Student: The target is a DUF6881 domain-containing protein from Chitinophaga: MEYLKISWLHRFEDQPIFLYSEIDNQRFENRKIEIYEDGSFGIANCNFHFGGTALSDLVMPEIADISGDKQFFPELITQAEFELIWNQYYYFLS

The starting nanobody, numbered sequentially along its chain, is: QVQLVETGGGLVQPGGSLRLSCTASGFTISNKAMTWYRQAPGKQRELVAVINNRGGSPNYTDSVRGRFTISRDNTKNMVYLQMNSLKPEDTAVYYCNVLLSASWGQGTQVTVSS

Tutor: All the structures and binding changes here are computed predictions, not laboratory measurements.

Student: What happens with tyrosine in place of Val98, a CDR3 residue that rests against the target's Leu58?

Tutor: Predicted affinity falls sharply, and the model cannot place the mutant with confidence. A large aromatic ring probably has too little room here. The starting design remains the current lead.

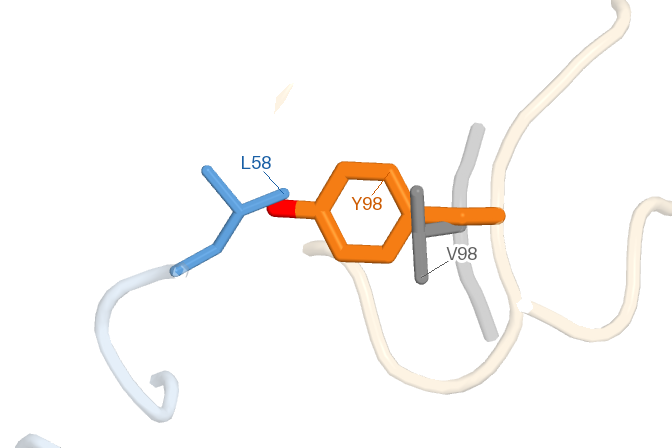
Tyrosine in place of Val98 beside target Leu58, with the old side chain gray, the new one orange and the target blue. Each close-up shows one of several predicted models, with close polar atoms joined by dashes; the text counts only contacts that most of the models share.

Student: In CDR2, Arg54 hydrogen-bonds to the target's Tyr36 and touches its Gly52. What about glycine in place of Arg54?

Tutor: That is predicted to be neutral, so arginine stays. Glycine has no lasting contact, but new ones appear elsewhere, including framework Leu47 against target Trp8. These may offset the loss, or the arginine may contribute little.

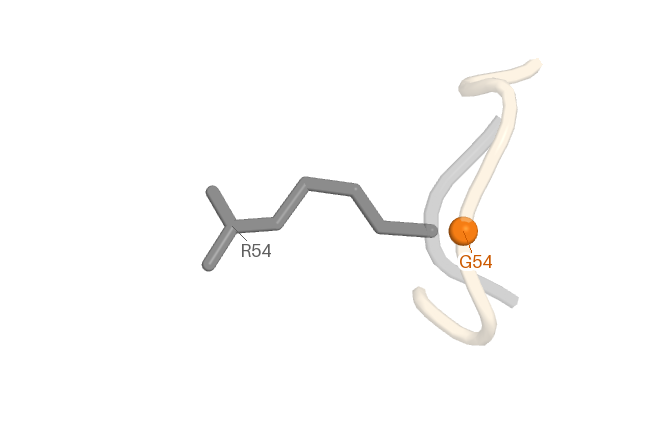
Glycine in place of Arg54, with the old binder overlaid on the new pose and no target residue near enough to draw.

Student: And leucine in place of Asn59, the CDR2 residue that lies against target Phe12 and hydrogen-bonds to target Asp14?

Tutor: Predicted affinity hardly moves, and the mutation is not kept. Leucine nestles among the target's Trp8, His10, Phe12 and Gln15, while the binder's Asn52 also loses a hydrogen bond to Asp14. Added packing seems to balance the lost polar contacts.

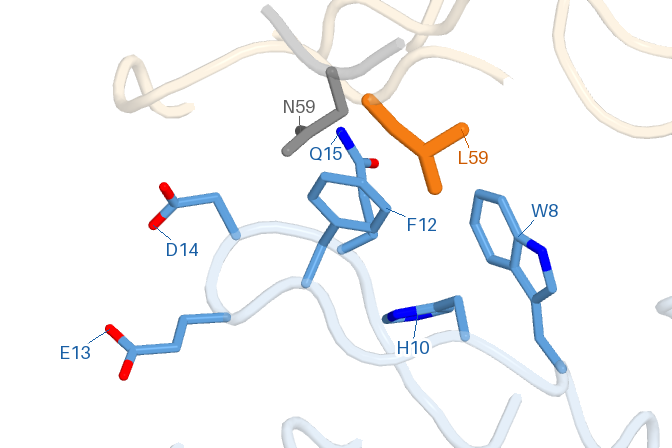
Leucine in place of Asn59, with target Trp8, His10, Phe12, Asp14 and Gln15.

Student: Leu100 in CDR3 sits against the target's Ile6, Ile66 and Phe72. How does phenylalanine in place of Leu100 fare?

Tutor: It is inferior by the score, with no reliable pose. The pocket is hydrophobic, but a broad, rigid ring may be the wrong shape for it.

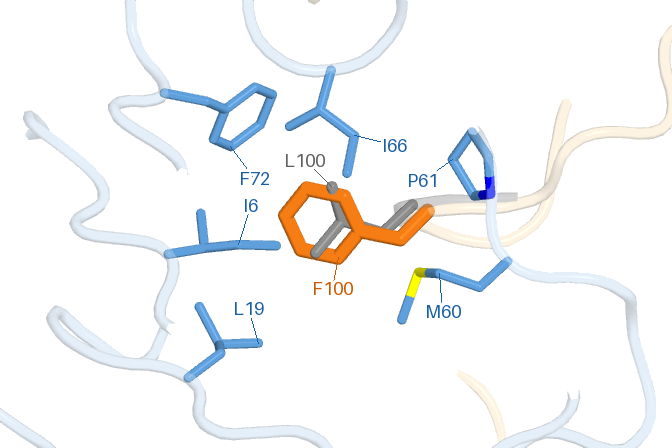
Phenylalanine in place of Leu100, near target Ile6, Ile66 and Phe72.

Student: Back at the contact with target Leu58, what about isoleucine in place of Val98?

Tutor: The score is about level, so valine stays. Isoleucine keeps Leu58 and also reaches target Ser56, while framework Tyr37 loses its hydrogen bond to target Asp69. The site apparently accepts an extra methyl group, though not tyrosine's bulk.

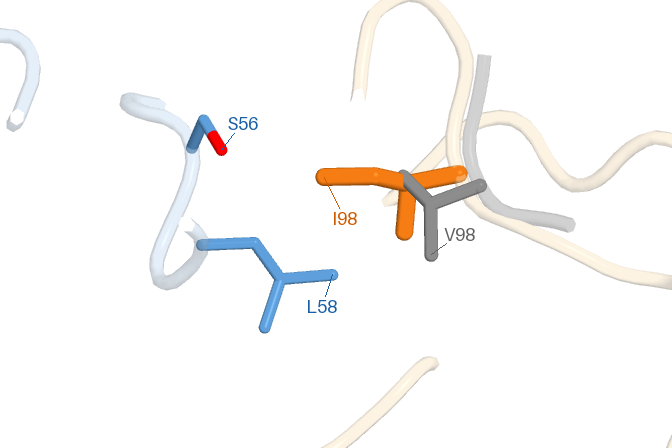
Isoleucine in place of Val98, with target Ser56 and Leu58.

Student: Val50 in CDR2 meets the target's Trp8, Phe12 and Gln15. What does threonine in place of Val50 do?

Tutor: That mutant is much less likely to bind, by the model, and its placement is uncertain. Threonine has nearly valine's shape, which suggests that the trouble is a polar hydroxyl against a largely aromatic surface.

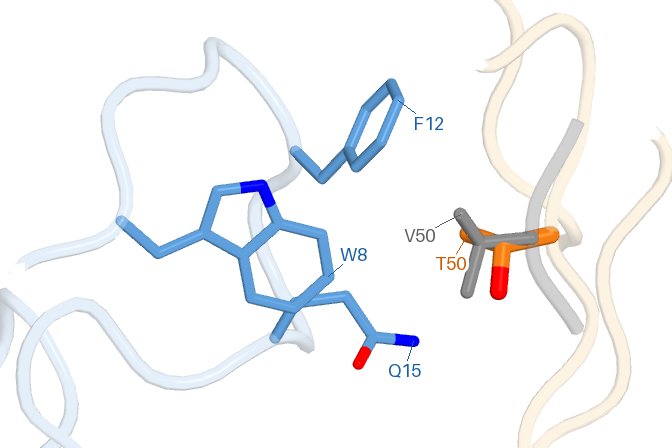
Threonine in place of Val50, near target Trp8, Phe12 and Gln15.

Student: What about isoleucine in place of Leu100, in the pocket of target Ile6, Ile66 and Phe72?

Tutor: Predicted affinity is essentially unchanged, and leucine is retained. Isoleucine keeps those neighbors and adds target Pro61, though the binder's Ala102 loses its backbone hydrogen bond to target Val59. A branched hydrocarbon of the same size seems to fill the pocket comparably.

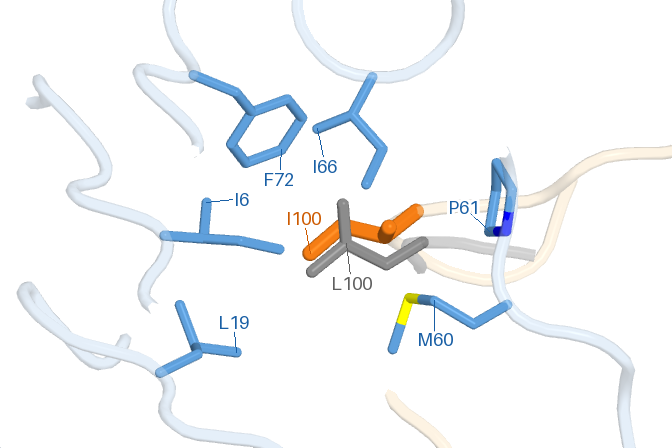
Isoleucine in place of Leu100, with target Ile6, Pro61, Ile66 and Phe72.

Student: Asn53 in CDR2 only grazes the target's Gly52. Suppose we put arginine in place of Asn53?

Tutor: The mutation is predicted to be deleterious, and no dependable pose emerges. So faint an original contact does not explain this, although a long, charged side chain may be hard to accommodate.

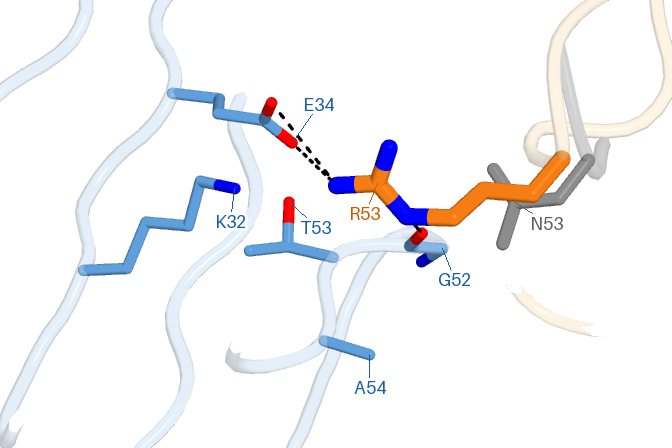
Arginine in place of Asn53, near target Lys32, Glu34 and Gly52.

Student: And threonine in place of Leu100, facing the target's Ile6, Ile66 and Phe72?

Tutor: Predicted affinity is far lower, and the model is unsure where the binder sits. Being smaller and polar, threonine would probably underfill the pocket and bury a hydroxyl among nonpolar groups.

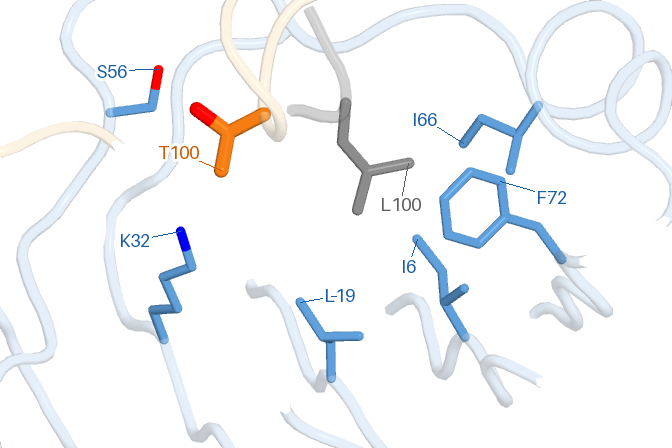
Threonine in place of Leu100, overlaid on the earlier design's pose, with target Ile6, Ile66 and Phe72.

Student: How does methionine in place of Leu100 do in that same pocket?

Tutor: Predicted affinity falls, again without a trustworthy pose. Methionine is nonpolar but unbranched and flexible. Since only isoleucine has matched leucine, I infer that shape matters here as well as hydrophobicity.

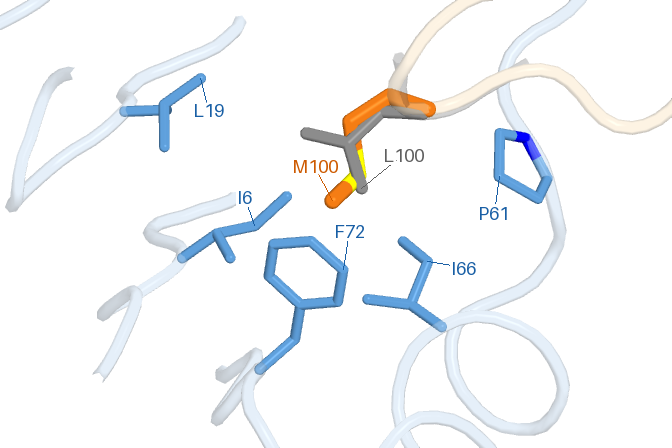
Methionine in place of Leu100, near target Ile6, Ile66 and Phe72.

Student: Next door, Leu99 leans on the target's Trp8. What about isoleucine in place of Leu99?

Tutor: By the model, this mutant is less likely to bind, and its pose is doubtful. Isoleucine branches closer to the backbone, which may spoil the fit against Trp8 or strain CDR3. A swap tolerated at one position need not suit its neighbor.

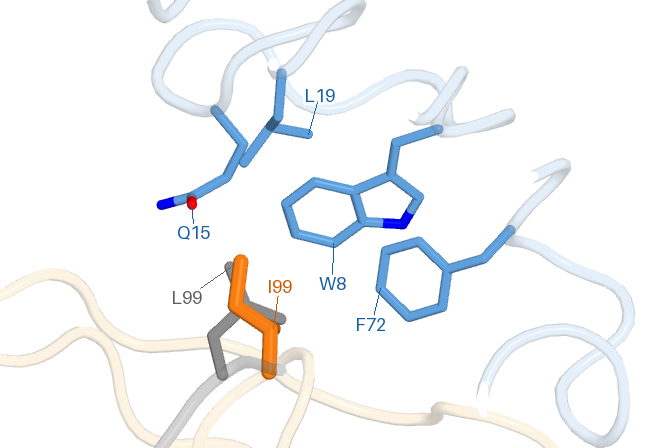
Isoleucine in place of Leu99, near target Trp8 and Phe72.

Student: In CDR1, Phe27 touches the target's Leu58. What comes of histidine in place of Phe27?

Tutor: The predicted effect is neutral, so phenylalanine stays. Histidine still meets Leu58 and adds a hydrogen bond to target Asp57. However, the binder's Asn52 and Ala102 lose hydrogen bonds to the target's backbone, which may cancel the gain.

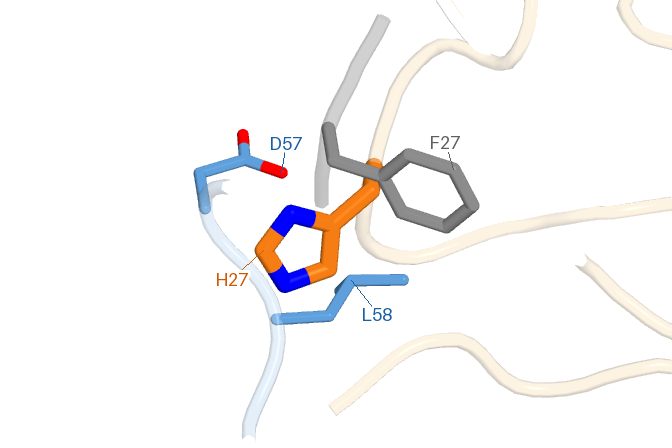
Histidine in place of Phe27, with target Asp57 and Leu58.

Student: What about valine in place of Asn59, which has target Phe12 and Asp14 as its partners?

Tutor: Predicted affinity drops steeply, leaving no convincing pose. Leucine was tolerated, so losing the amide cannot be the whole reason. Asparagine and leucine both branch farther from the backbone than valine, and may have a reach that it lacks.

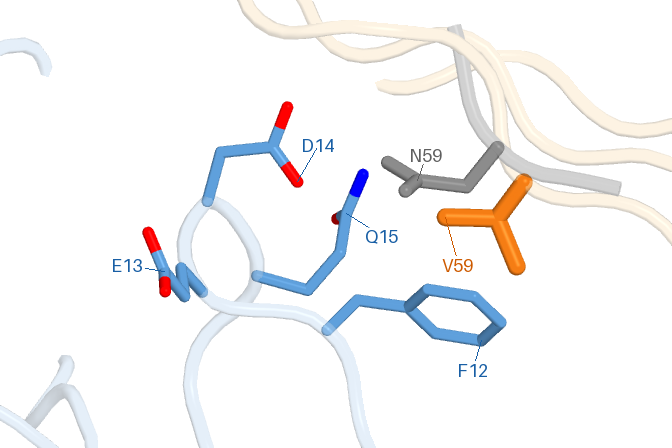
Valine in place of Asn59, near target Phe12, Asp14 and Gln15.

Student: The binder's Ser57, in CDR2, just brushes target Asp14. And with threonine in place of Ser57?

Tutor: The score shows no real difference, and serine stays. Threonine makes equally faint contact, while the binder's Asn52 and Asn59 each lose a hydrogen bond to Asp14. Those bonds appear dispensable.

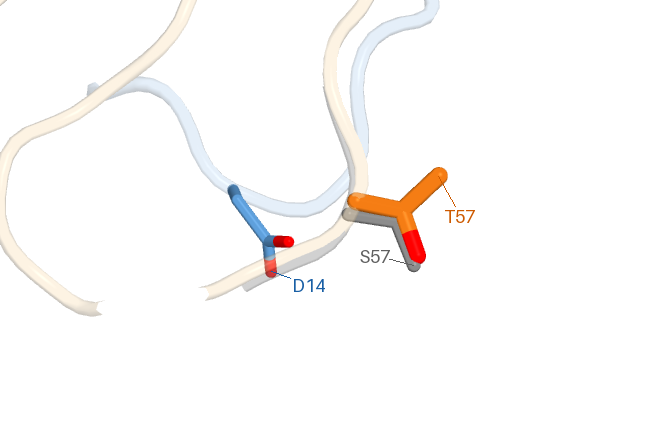
Threonine in place of Ser57, beside target Asp14.

Student: The binder's Lys32, in CDR1, forms a salt bridge with target Asp57 and lies against target Leu58. What about leucine in place of Lys32?

Tutor: Predicted affinity rises, and this mutant becomes the current lead. Leucine settles against target Ser56, the binder's Asn59 switches its hydrogen bond from target Asp14 to Gln15, and its Arg54 rests on target Tyr36. An exposed salt bridge often yields little because both charges give up water, so compact nonpolar packing may serve better here.

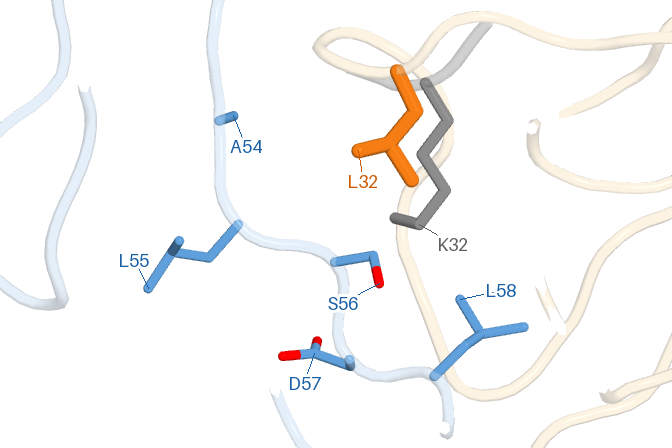
Leucine in place of the binder's Lys32, with target Ser56, Asp57 and Leu58.

Student: In this new lead, Val50 contacts the target's Phe12 and Gln15. What happens with histidine in place of Val50?

Tutor: It is far inferior by the score, and the model finds no settled pose. Histidine is both larger and more polar than valine. Together with threonine, it suggests that this spot needs a small nonpolar side chain.

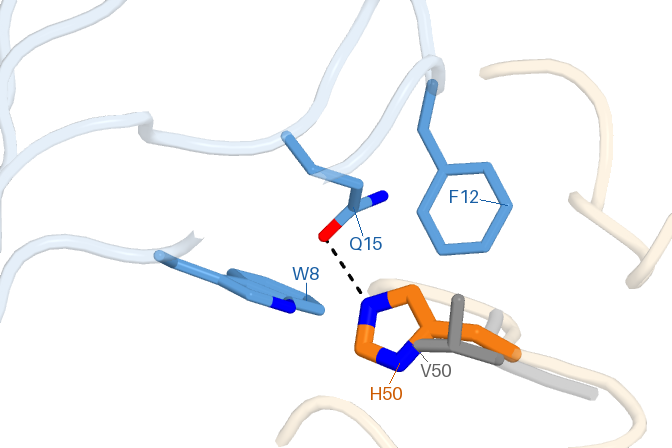
Histidine in place of Val50, near target Trp8, Phe12 and Gln15.

Student: Ala33 in CDR1 has no consistent contact with the target. What about arginine in place of Ala33?

Tutor: Predicted affinity is higher, so arginine joins Leu32 in the current lead. It stretches along the target's Trp8 and Pro16, hydrogen-bonds to its Gln15 and Tyr36, and forms a salt bridge with its Glu34. The long side chain probably fills unused space while its charged tip finds partners, outweighing the like charge of the target's nearby Lys32.

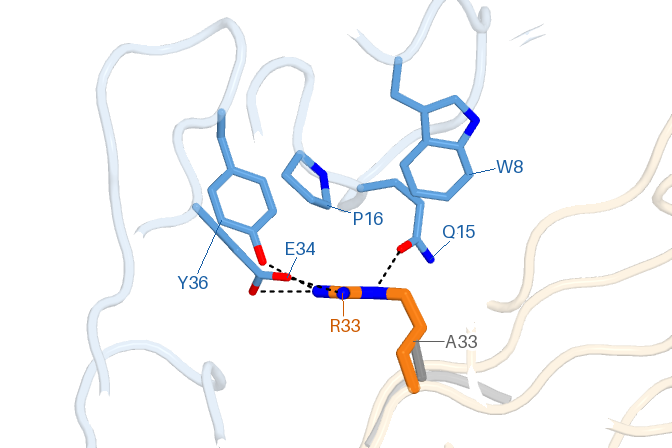
Arginine in place of Ala33, with target Trp8, Gln15, Pro16, Glu34 and Tyr36.

Student: Ala102 in CDR3 makes a backbone hydrogen bond with target Val59 and touches both it and target Pro61. How about tyrosine in place of Ala102?

Tutor: Predicted affinity holds steady, so alanine remains. Tyrosine lies across the target's Pro61, Asp65, Ile66 and Asp69, hydrogen-bonding to Asp69. But the link to Val59 goes, and the binder's Leu100 loses touch with Ile66, so this looks like an even exchange.

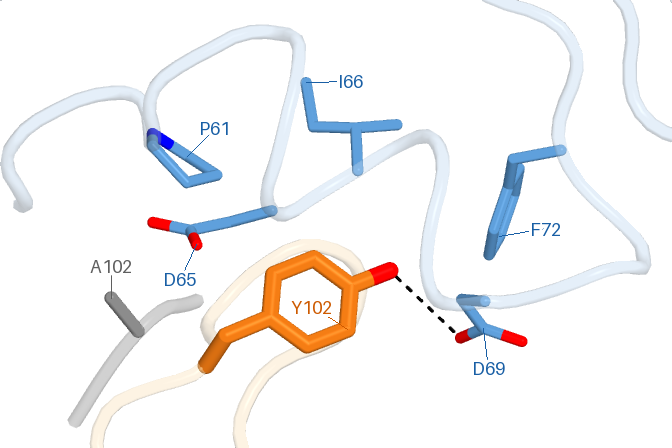
Tyrosine in place of Ala102, with the old binder overlaid on the new pose, beside target Pro61, Asp65, Ile66 and Asp69.

Student: In the current lead, Leu99 rests on target Trp8 and Phe72. What does proline in place of Leu99 do?

Tutor: It is predicted to be strongly deleterious. Proline scarcely reaches Phe72 and leaves Trp8. The binder's Ala102 also stops packing against target Val59 and Pro61, and its Arg33 loses the hydrogen bond to target Tyr36. Proline's short, rigid ring probably removes packing and distorts the loop.

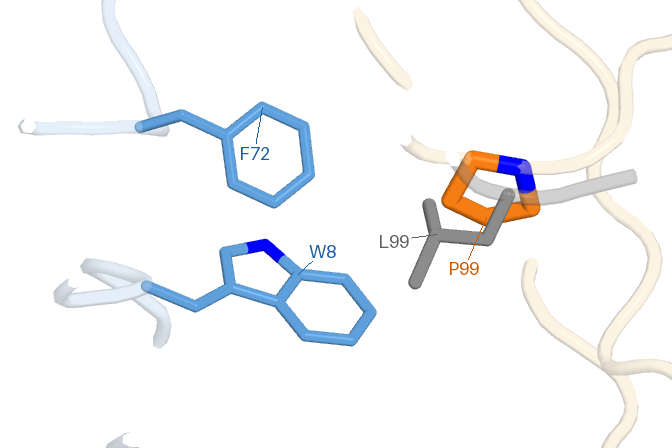
Proline in place of Leu99, with target Trp8 and Phe72.

Student: Which design comes out best overall?

Tutor: The one with leucine in place of Lys32 and arginine in place of Ala33. Its predicted affinity is far higher than the starting design's, and its interface is modelled with confidence.

Its sequence is: QVQLVETGGGLVQPGGSLRLSCTASGFTISNLRMTWYRQAPGKQRELVAVINNRGGSPNYTDSVRGRFTISRDNTKNMVYLQMNSLKPEDTAVYYCNVLLSASWGQGTQVTVSS

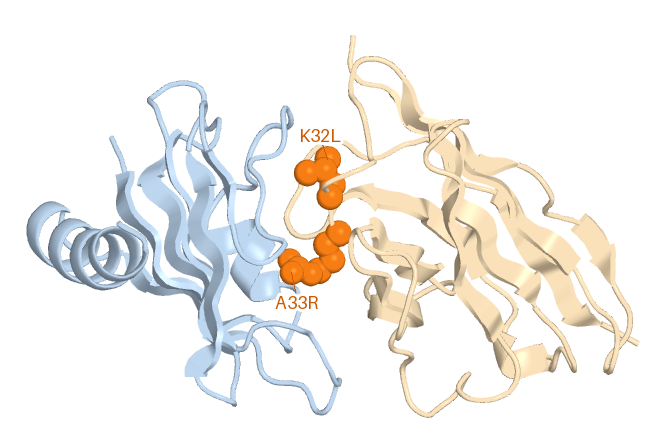
The whole final complex, with the target pale blue, the binder pale orange and the side chains that differ from the start as orange spheres.

Student: So what does this target want from a binder?

Tutor: The predictions favor a closely fitted hydrophobic core. That means leucine or isoleucine at binder position 100 for the target's Ile6, Ile66 and Phe72, leucine at 99 for its Trp8 and Phe72, valine or isoleucine at 98 for its Leu58, and valine at 50 near its Trp8 and Gln15.

Around that core, they favor leucine over lysine at binder position 32, and arginine at 33 reaching the target's Gln15, Glu34 and Tyr36. Asparagine or leucine suits position 59, beside target Phe12. Binder positions 27, 54, 57 and 102 each tolerate the substitution tried, without a predicted gain.

The predictions argue against polar side chains at 50 and 100, aromatic rings at 98 and 100, methionine at 100, isoleucine or proline at 99, valine at 59 and arginine at 53. In the core, they favor matching the shape of each site, since hydrophobicity alone does not preserve predicted affinity.